# Side-chain swaps in a minibinder against enoyl-CoA hydratase

The target is enoyl-CoA hydratase from Actinomycetota, possibly one domain of it: MRTLNAVDELRALVGERLGTSSWHEITQERIQAFADATEDWERIHVDPDRAAATPFGVTIAHGLFTLSLGPKFQYEVLEMNGHSLALNYGYDKVRWISPVKVGSRLRMSLDLLAHEPLEGGSIFRTRQHFEIEGQDKPACVAESLFAYFD

The starting minibinder: SAEEKLLALLKEVKANGGEISDELKEEIKAALKEIVEELLKDYDVDPEYGDEYVEMRINLRDGNTLYSVGVIANVPTSDILNFDVYIYD

This is the structural model for those sequences.
């Protein structure tokens, strides 16, 4: 956990890795919950018997489920204080590199790439790197944008 | 067109009661690959990570029947890693 008490402290960290989360297991129960919430019931995500007949051999998480864990992992690595408002400003790039099989463990590393001024704050560009335990290729890579206002 | 080929094959799946033989599976994958190659012809992969995957849904309607195919494909090869056929009357 990196704790910062002013937006200027974050601005000073451009070019650095802010942190890496702990490992989290991706269970079939969690995948099913995401499927139900998003109404995306593709068999490869929710039907273990059908998935067993595929080259994956098991069910896989939705790519968007992996991405959606970004804020959770970020809360493990960055605590930001001394701001009046925080804003999820969106994403510029998202790529899904490797499918996440059920039972895999994921973690995220958060790199601070840049910042740009806003009136009363800054937009921060980060790279979210979602790693699968035991694999060299990541699950997902995203450039996330968030803003902090003084 | 590749979409017309796919539709003909999906009509065969319907006529077979939803069953897909190994031969029909390979024909469907070939038609899907042709469609995916055209859809992804300008897709740039991240050179740091190499191959990527995409998920897509292809919907083809014939009268009152909707043929919906979920597809997972490798990028840049357009190899079909998985497909599932859903038929709605």

All structures and binding changes here are computed predictions, not experimental observations.

## Leu81→Glu and Asp84→Pro

Making Leu81→Glu and Asp84→Pro in the binder is likely a large setback. In the starting design, Leu81 rests against target Phe56, while Asp84 forms salt bridges with target Arg43 and Arg50. The mutant cannot be placed reliably on the target, so its contacts are unknown. Either swap could hurt: glutamate puts charge on a hydrophobic contact, and proline removes an acid and suits strands poorly.

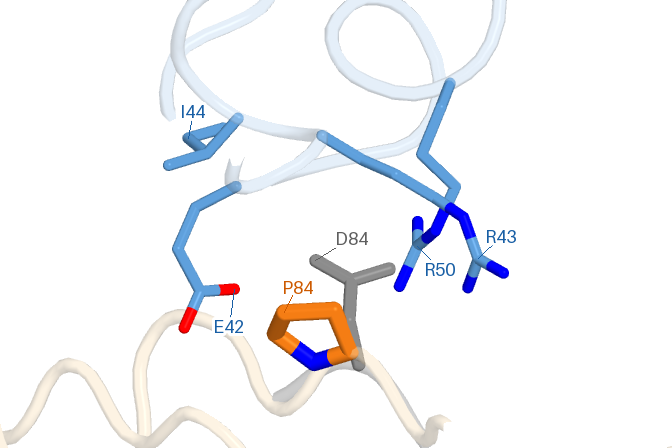
Asp84→Pro, overlaid on the earlier pose, with the old side chain gray, the new one orange, and target Glu42, Arg43, Ile44 and Arg50 blue. Only one of the repeated predictions is pictured each time, with dashes for its possible hydrogen bonds; the discussion ignores those that don't recur across predictions.

## Tyr43→Leu and Tyr53→His

For Tyr43→Leu with Tyr53→His, the predicted effect on binding is unfavorable. Binder Tyr43 hydrogen-bonds to target Arg95, which leucine's side chain cannot do. Binder Tyr53 lies along target Trp96 through Pro99, where histidine would offer less surface. Both losses are plausible causes, but the mutant's pose is uncertain.

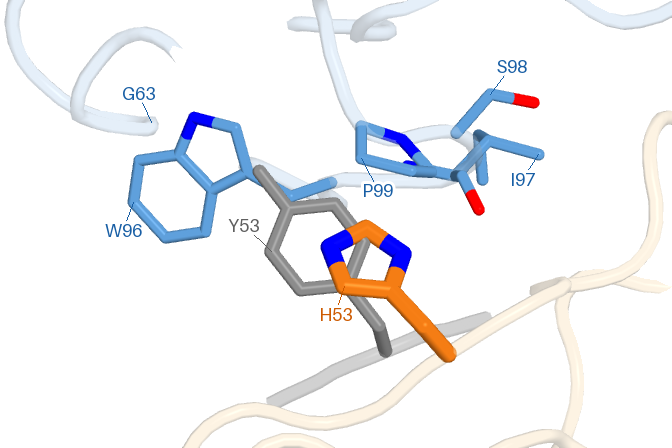
Tyr53→His beside target Trp96, Ile97, Ser98 and Pro99.

## Tyr53→His and Gly70→Asn

With Tyr53→His and Gly70→Asn, modelled binding deteriorates relative to the starting design. The ring at binder position 53 shrinks again, and Gly70, which only grazes target Glu42, acquires a side chain. No dependable pose emerges. The repeated histidine is a suspect, though neither mutant isolates it.

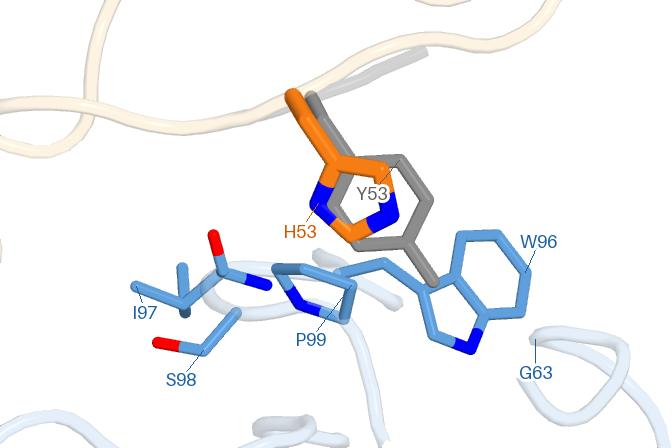
Tyr53→His with the target stretch from Trp96 to Pro99.

## Gly70→Ala and Leu81→Ile

Gly70→Ala with Leu81→Ile is predicted to make the binder neither tighter nor looser. Alanine brushes target Glu42 as glycine does, and isoleucine keeps the hydrophobic contact with target Phe56. These conservative swaps appear tolerated, and the starting design remains the best design so far.

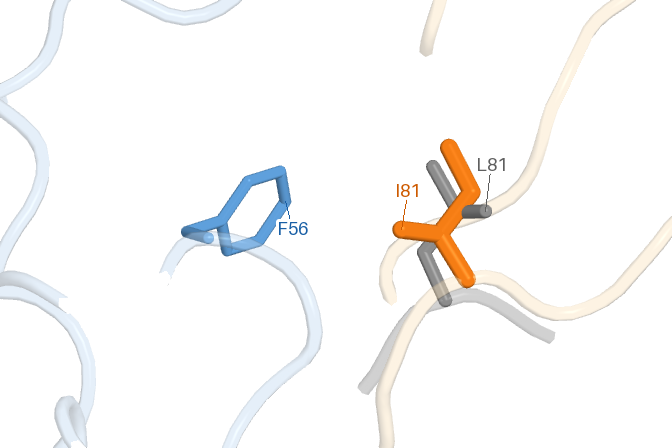
Leu81→Ile next to target Phe56.

## Lys25→Glu and Asn82→Tyr

It would seem that Lys25→Glu with Asn82→Tyr leaves predicted affinity much higher. Binder position 25, on a helix, makes no lasting target contact in either form. On the binder's third strand, Asn82 touches only target Ile44, whereas Tyr82 also reaches target Glu42, Arg50 and Thr54 and hydrogen-bonds to Glu42.

A broad ring with a polar tip suits this mixed hydrophobic and charged surface. Tyrosine is therefore a plausible explanation, although its effect is not separated from that of Glu25. Both swaps are carried forward.

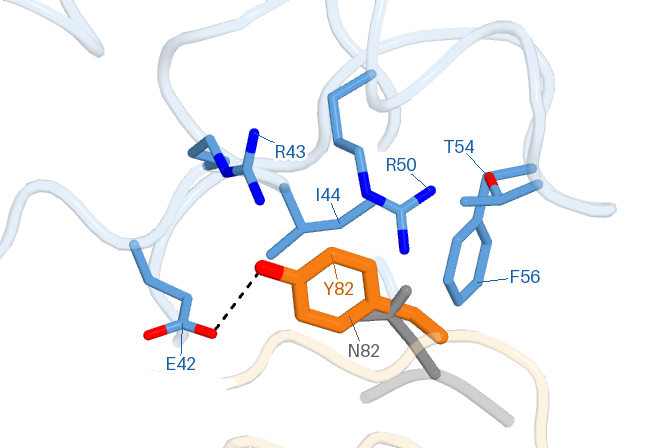
Asn82→Tyr among target Glu42, Ile44, Arg50 and Thr54.

## Tyr49→Phe and Glu52→Asp

Tyr49→Phe with Glu52→Asp is likely a wash. In this binder loop, Phe49 loses tyrosine's hydrogen bonds to target Arg127 and His129 but still nestles against Ile97, His129, Pro138 and Val141. Binder Asp52 keeps the hydrogen bonds to target Ile97 and Ser98 and adds a salt bridge to Lys137. The hydroxyl may be dispensable, or the changes may cancel. Neither is kept.

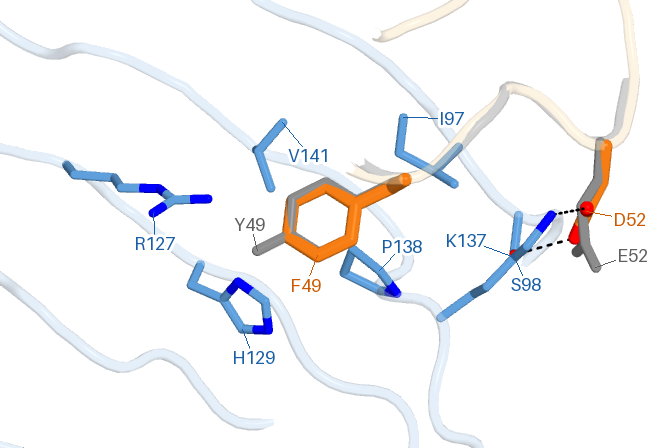
Tyr49→Phe and Glu52→Asp with target Ile97, Arg127, His129 and Lys137.

## Pro76→Ser

The computed call on Pro76→Ser is favorable. Neither residue at this binder loop position steadily touches the target, so contacts do not explain the gain. Serine might let the loop relax by lifting proline's backbone constraint. The swap joins the best design so far.

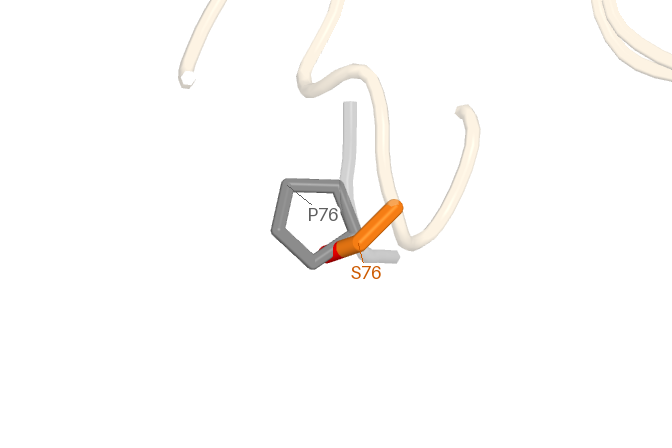
Pro76→Ser, with no target residue near enough to draw.

## Tyr53→Asp

With Tyr53→Asp, predicted binding deteriorates sharply. Tyrosine, on the binder's first strand, covers target Trp96, Ile97, Ser98 and Pro99, while aspartate only skims that area. A short, charged side chain probably cannot replace a ring on this largely nonpolar surface. Tyr53 stays.

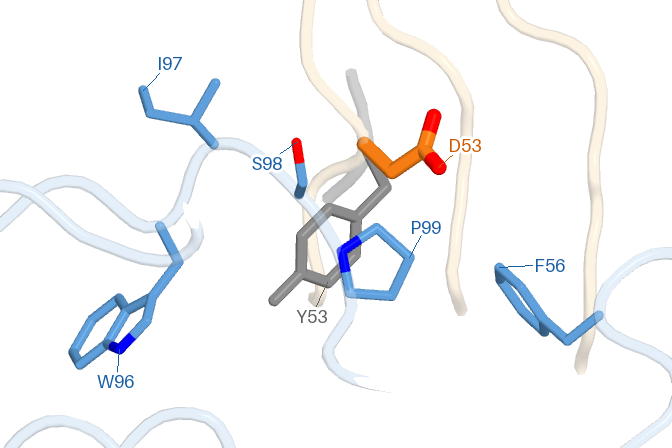
Tyr53→Asp facing target Phe56 and Trp96 through Pro99.

## Glu48→Arg

Glu48→Arg is expected to give a much looser binder than the best design so far. Glu48, in the binder's loop, forms a salt bridge with target Arg127, and the swap puts two positive charges side by side instead. The nearby bridge from binder Asp51 to target Arg95 also disappears, suggesting that repulsion unsettles the loop.

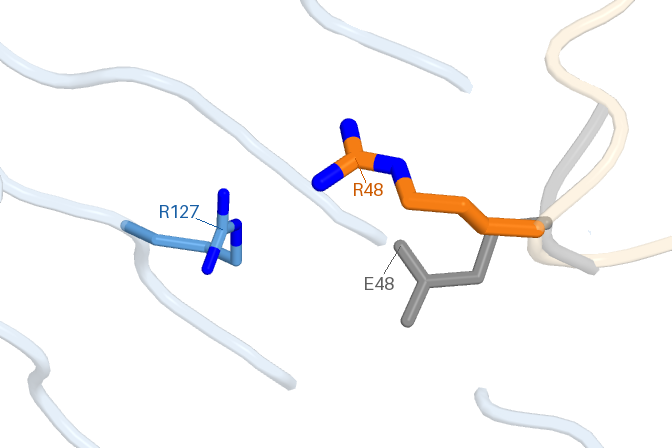
Glu48→Arg beside target Arg127.

## Tyr53→Asp and Ser78→Leu

Tyr53→Asp with Ser78→Leu appears to leave computed affinity far lower. Aspartate again gives up the close fit along target Trp96 through Pro99. Binder loop position 78 has no stable target contact as serine or leucine, and the second swap brings no evident rescue.

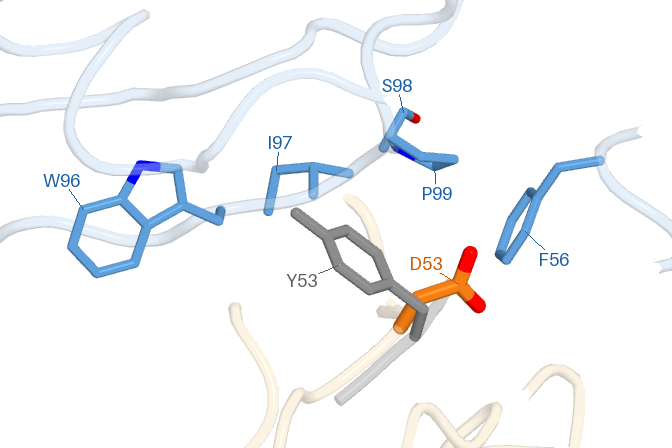
Tyr53→Asp near target Phe56, Trp96, Ile97 and Pro99.

## Tyr53→Leu and Arg57→Gln

Tyr53→Leu with Arg57→Gln is likely a major setback. Leucine touches target Phe56 and Pro99 but lets go of Trp96, Ile97 and Ser98. Farther along the same binder strand, neutral glutamine loses arginine's salt bridge to target Glu42. Hydrophobicity alone may not suffice at position 53, though the lost charge pair could also account for the drop.

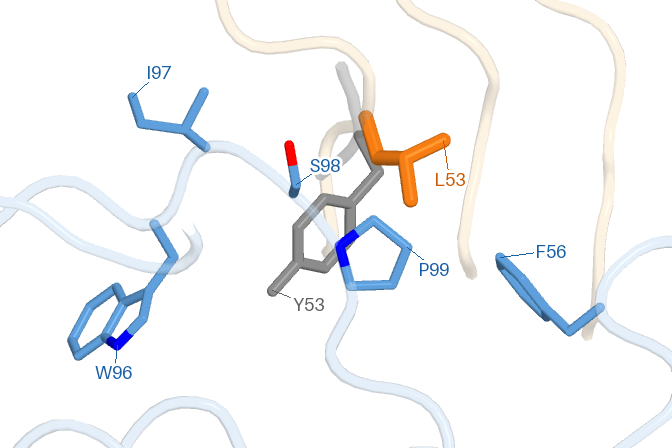
Tyr53→Leu with target Phe56 and Trp96 through Pro99.

## Tyr49→Met and Tyr86→Asn

For Tyr49→Met with Tyr86→Asn, the prediction is strongly unfavorable. Methionine still meets target Ile97, Pro138 and Val141, but contacts with Arg127, His129 and Lys137 vanish. On the binder's third strand, the shorter Asn86 loses tyrosine's packing and hydrogen bond with target Glu42. Either ring, or both, may matter.

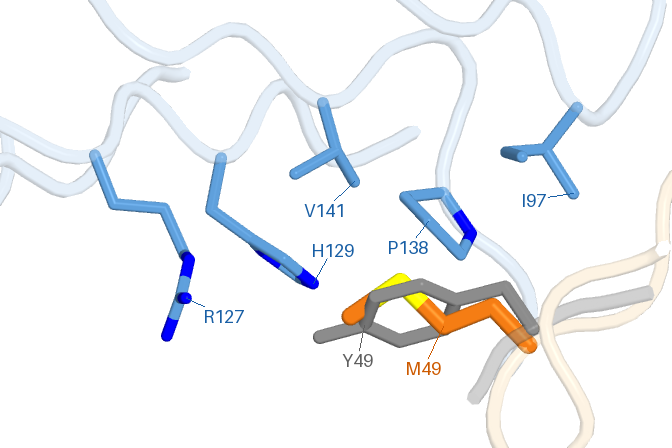
Tyr49→Met among target Ile97, Arg127, His129, Pro138 and Val141.

## Asp46→Asn

With Asp46→Asn, modelled binding weakens. Both residues lean on target Ile97 from the binder's loop, so the contacts show no cause. Because the swap keeps size but removes charge, it may reduce attraction to basic target residues such as Lys93 and Arg95.

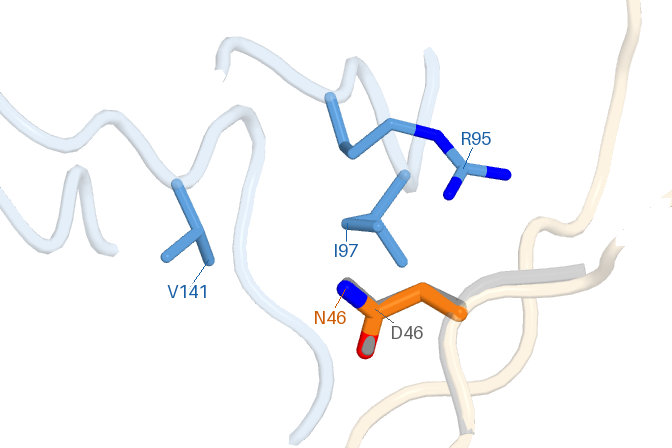
Asp46→Asn near target Arg95, Ile97 and Val141.

## Tyr53→Lys

Tyr53→Lys is predicted to make the binder far looser. Lysine keeps contact with target Pro99 but loses Trp96, Ile97 and Ser98. Since both charges fare badly here, the likely common problem is losing tyrosine's broad, flat surface.

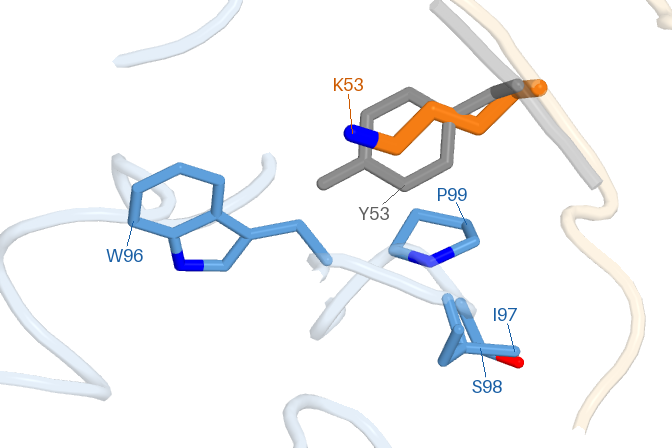
Tyr53→Lys alongside target Trp96 through Pro99.

## Val85→Met

Val85→Met seems to leave predicted affinity about where it was. On the binder's third strand, valine scarcely reaches target Arg43, and methionine makes no persistent contact. There is apparently little at stake, and the swap is not kept.

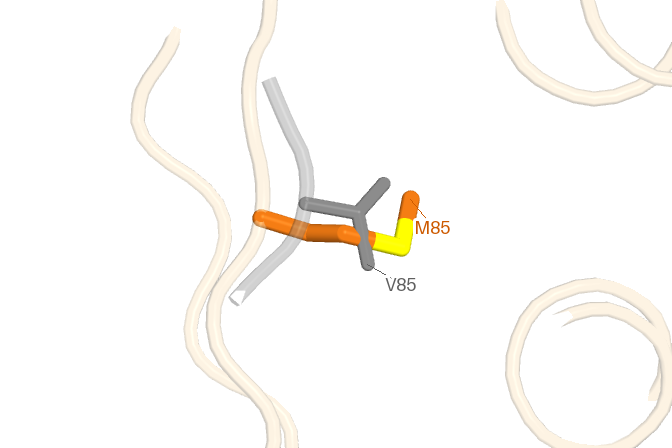
Val85→Met, with no target residue within drawing range.

## Arg57→Lys and Asn64→Asp

Arg57→Lys with Asn64→Asp is likely an improvement. Lysine preserves the salt bridge to target Glu42, while binder loop position 64 has no regular target partner before or after. Binder Glu55 regains a hydrogen bond to target His45, which may help, but neither swap can be credited alone. Both are kept.

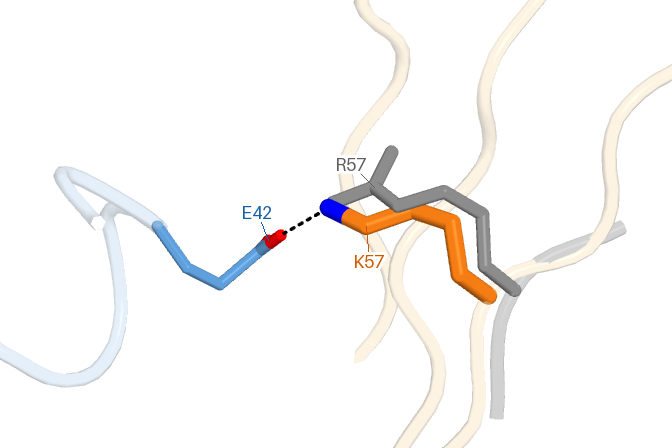
Arg57→Lys opposite target Glu42.

## The resulting design

The best design overall carries Lys25→Glu, Arg57→Lys, Asn64→Asp, Pro76→Ser and Asn82→Tyr. Its interface is modelled with confidence, and its predicted binding is far better than the starting design's.

Its sequence: SAEEKLLALLKEVKANGGEISDELEEEIKAALKEIVEELLKDYDVDPEYGDEYVEMKINLRDGDTLYSVGVIANVSTSDILYFDVYIYD

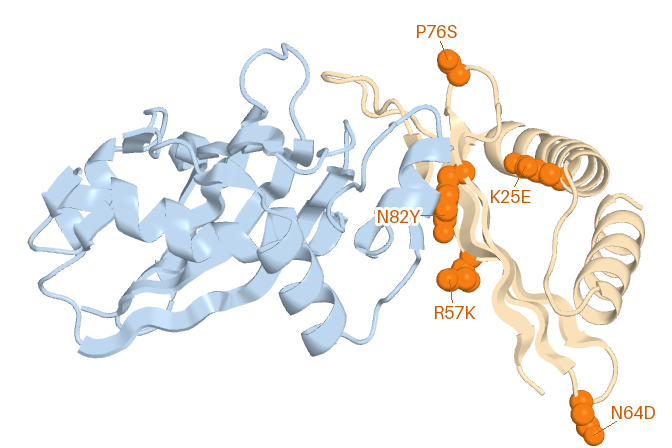
The final complex, with the target pale blue, the binder pale orange, and side chains that differ from the start as orange spheres.

## What this target wants from a binder

The predictions favor aromatic side chains on three target patches. Binder Tyr53 covers target Trp96 through Pro99, and every mutant replacing it fares worse. Binder Tyr49 sits against target Ile97, Pro138 and Val141, where phenylalanine may also serve. Binder Tyr82 and Tyr86 combine packing with hydrogen bonds around target Glu42 through Ile44. Nearby, the aliphatic binder residues Ile72 and Leu81 cover target Phe56.

They also favor complementary charges: acids at binder positions 46, 48 and 51 toward target Lys93, Arg127 and Arg95, an acid at 84 toward target Arg43 and Arg50, and a base at 57 toward target Glu42. Single swaps support this at 46 and 48, while the rest is inferred from contacts and paired swaps. Positions outside the interface can matter too, as binder Ser76 shows.

The predictions argue against small or charged residues at binder position 53, a positive charge at 48 and neutralizing 46. Less certainly, they discourage charge at 81, proline at 84, and giving up the rings at 49 and 86.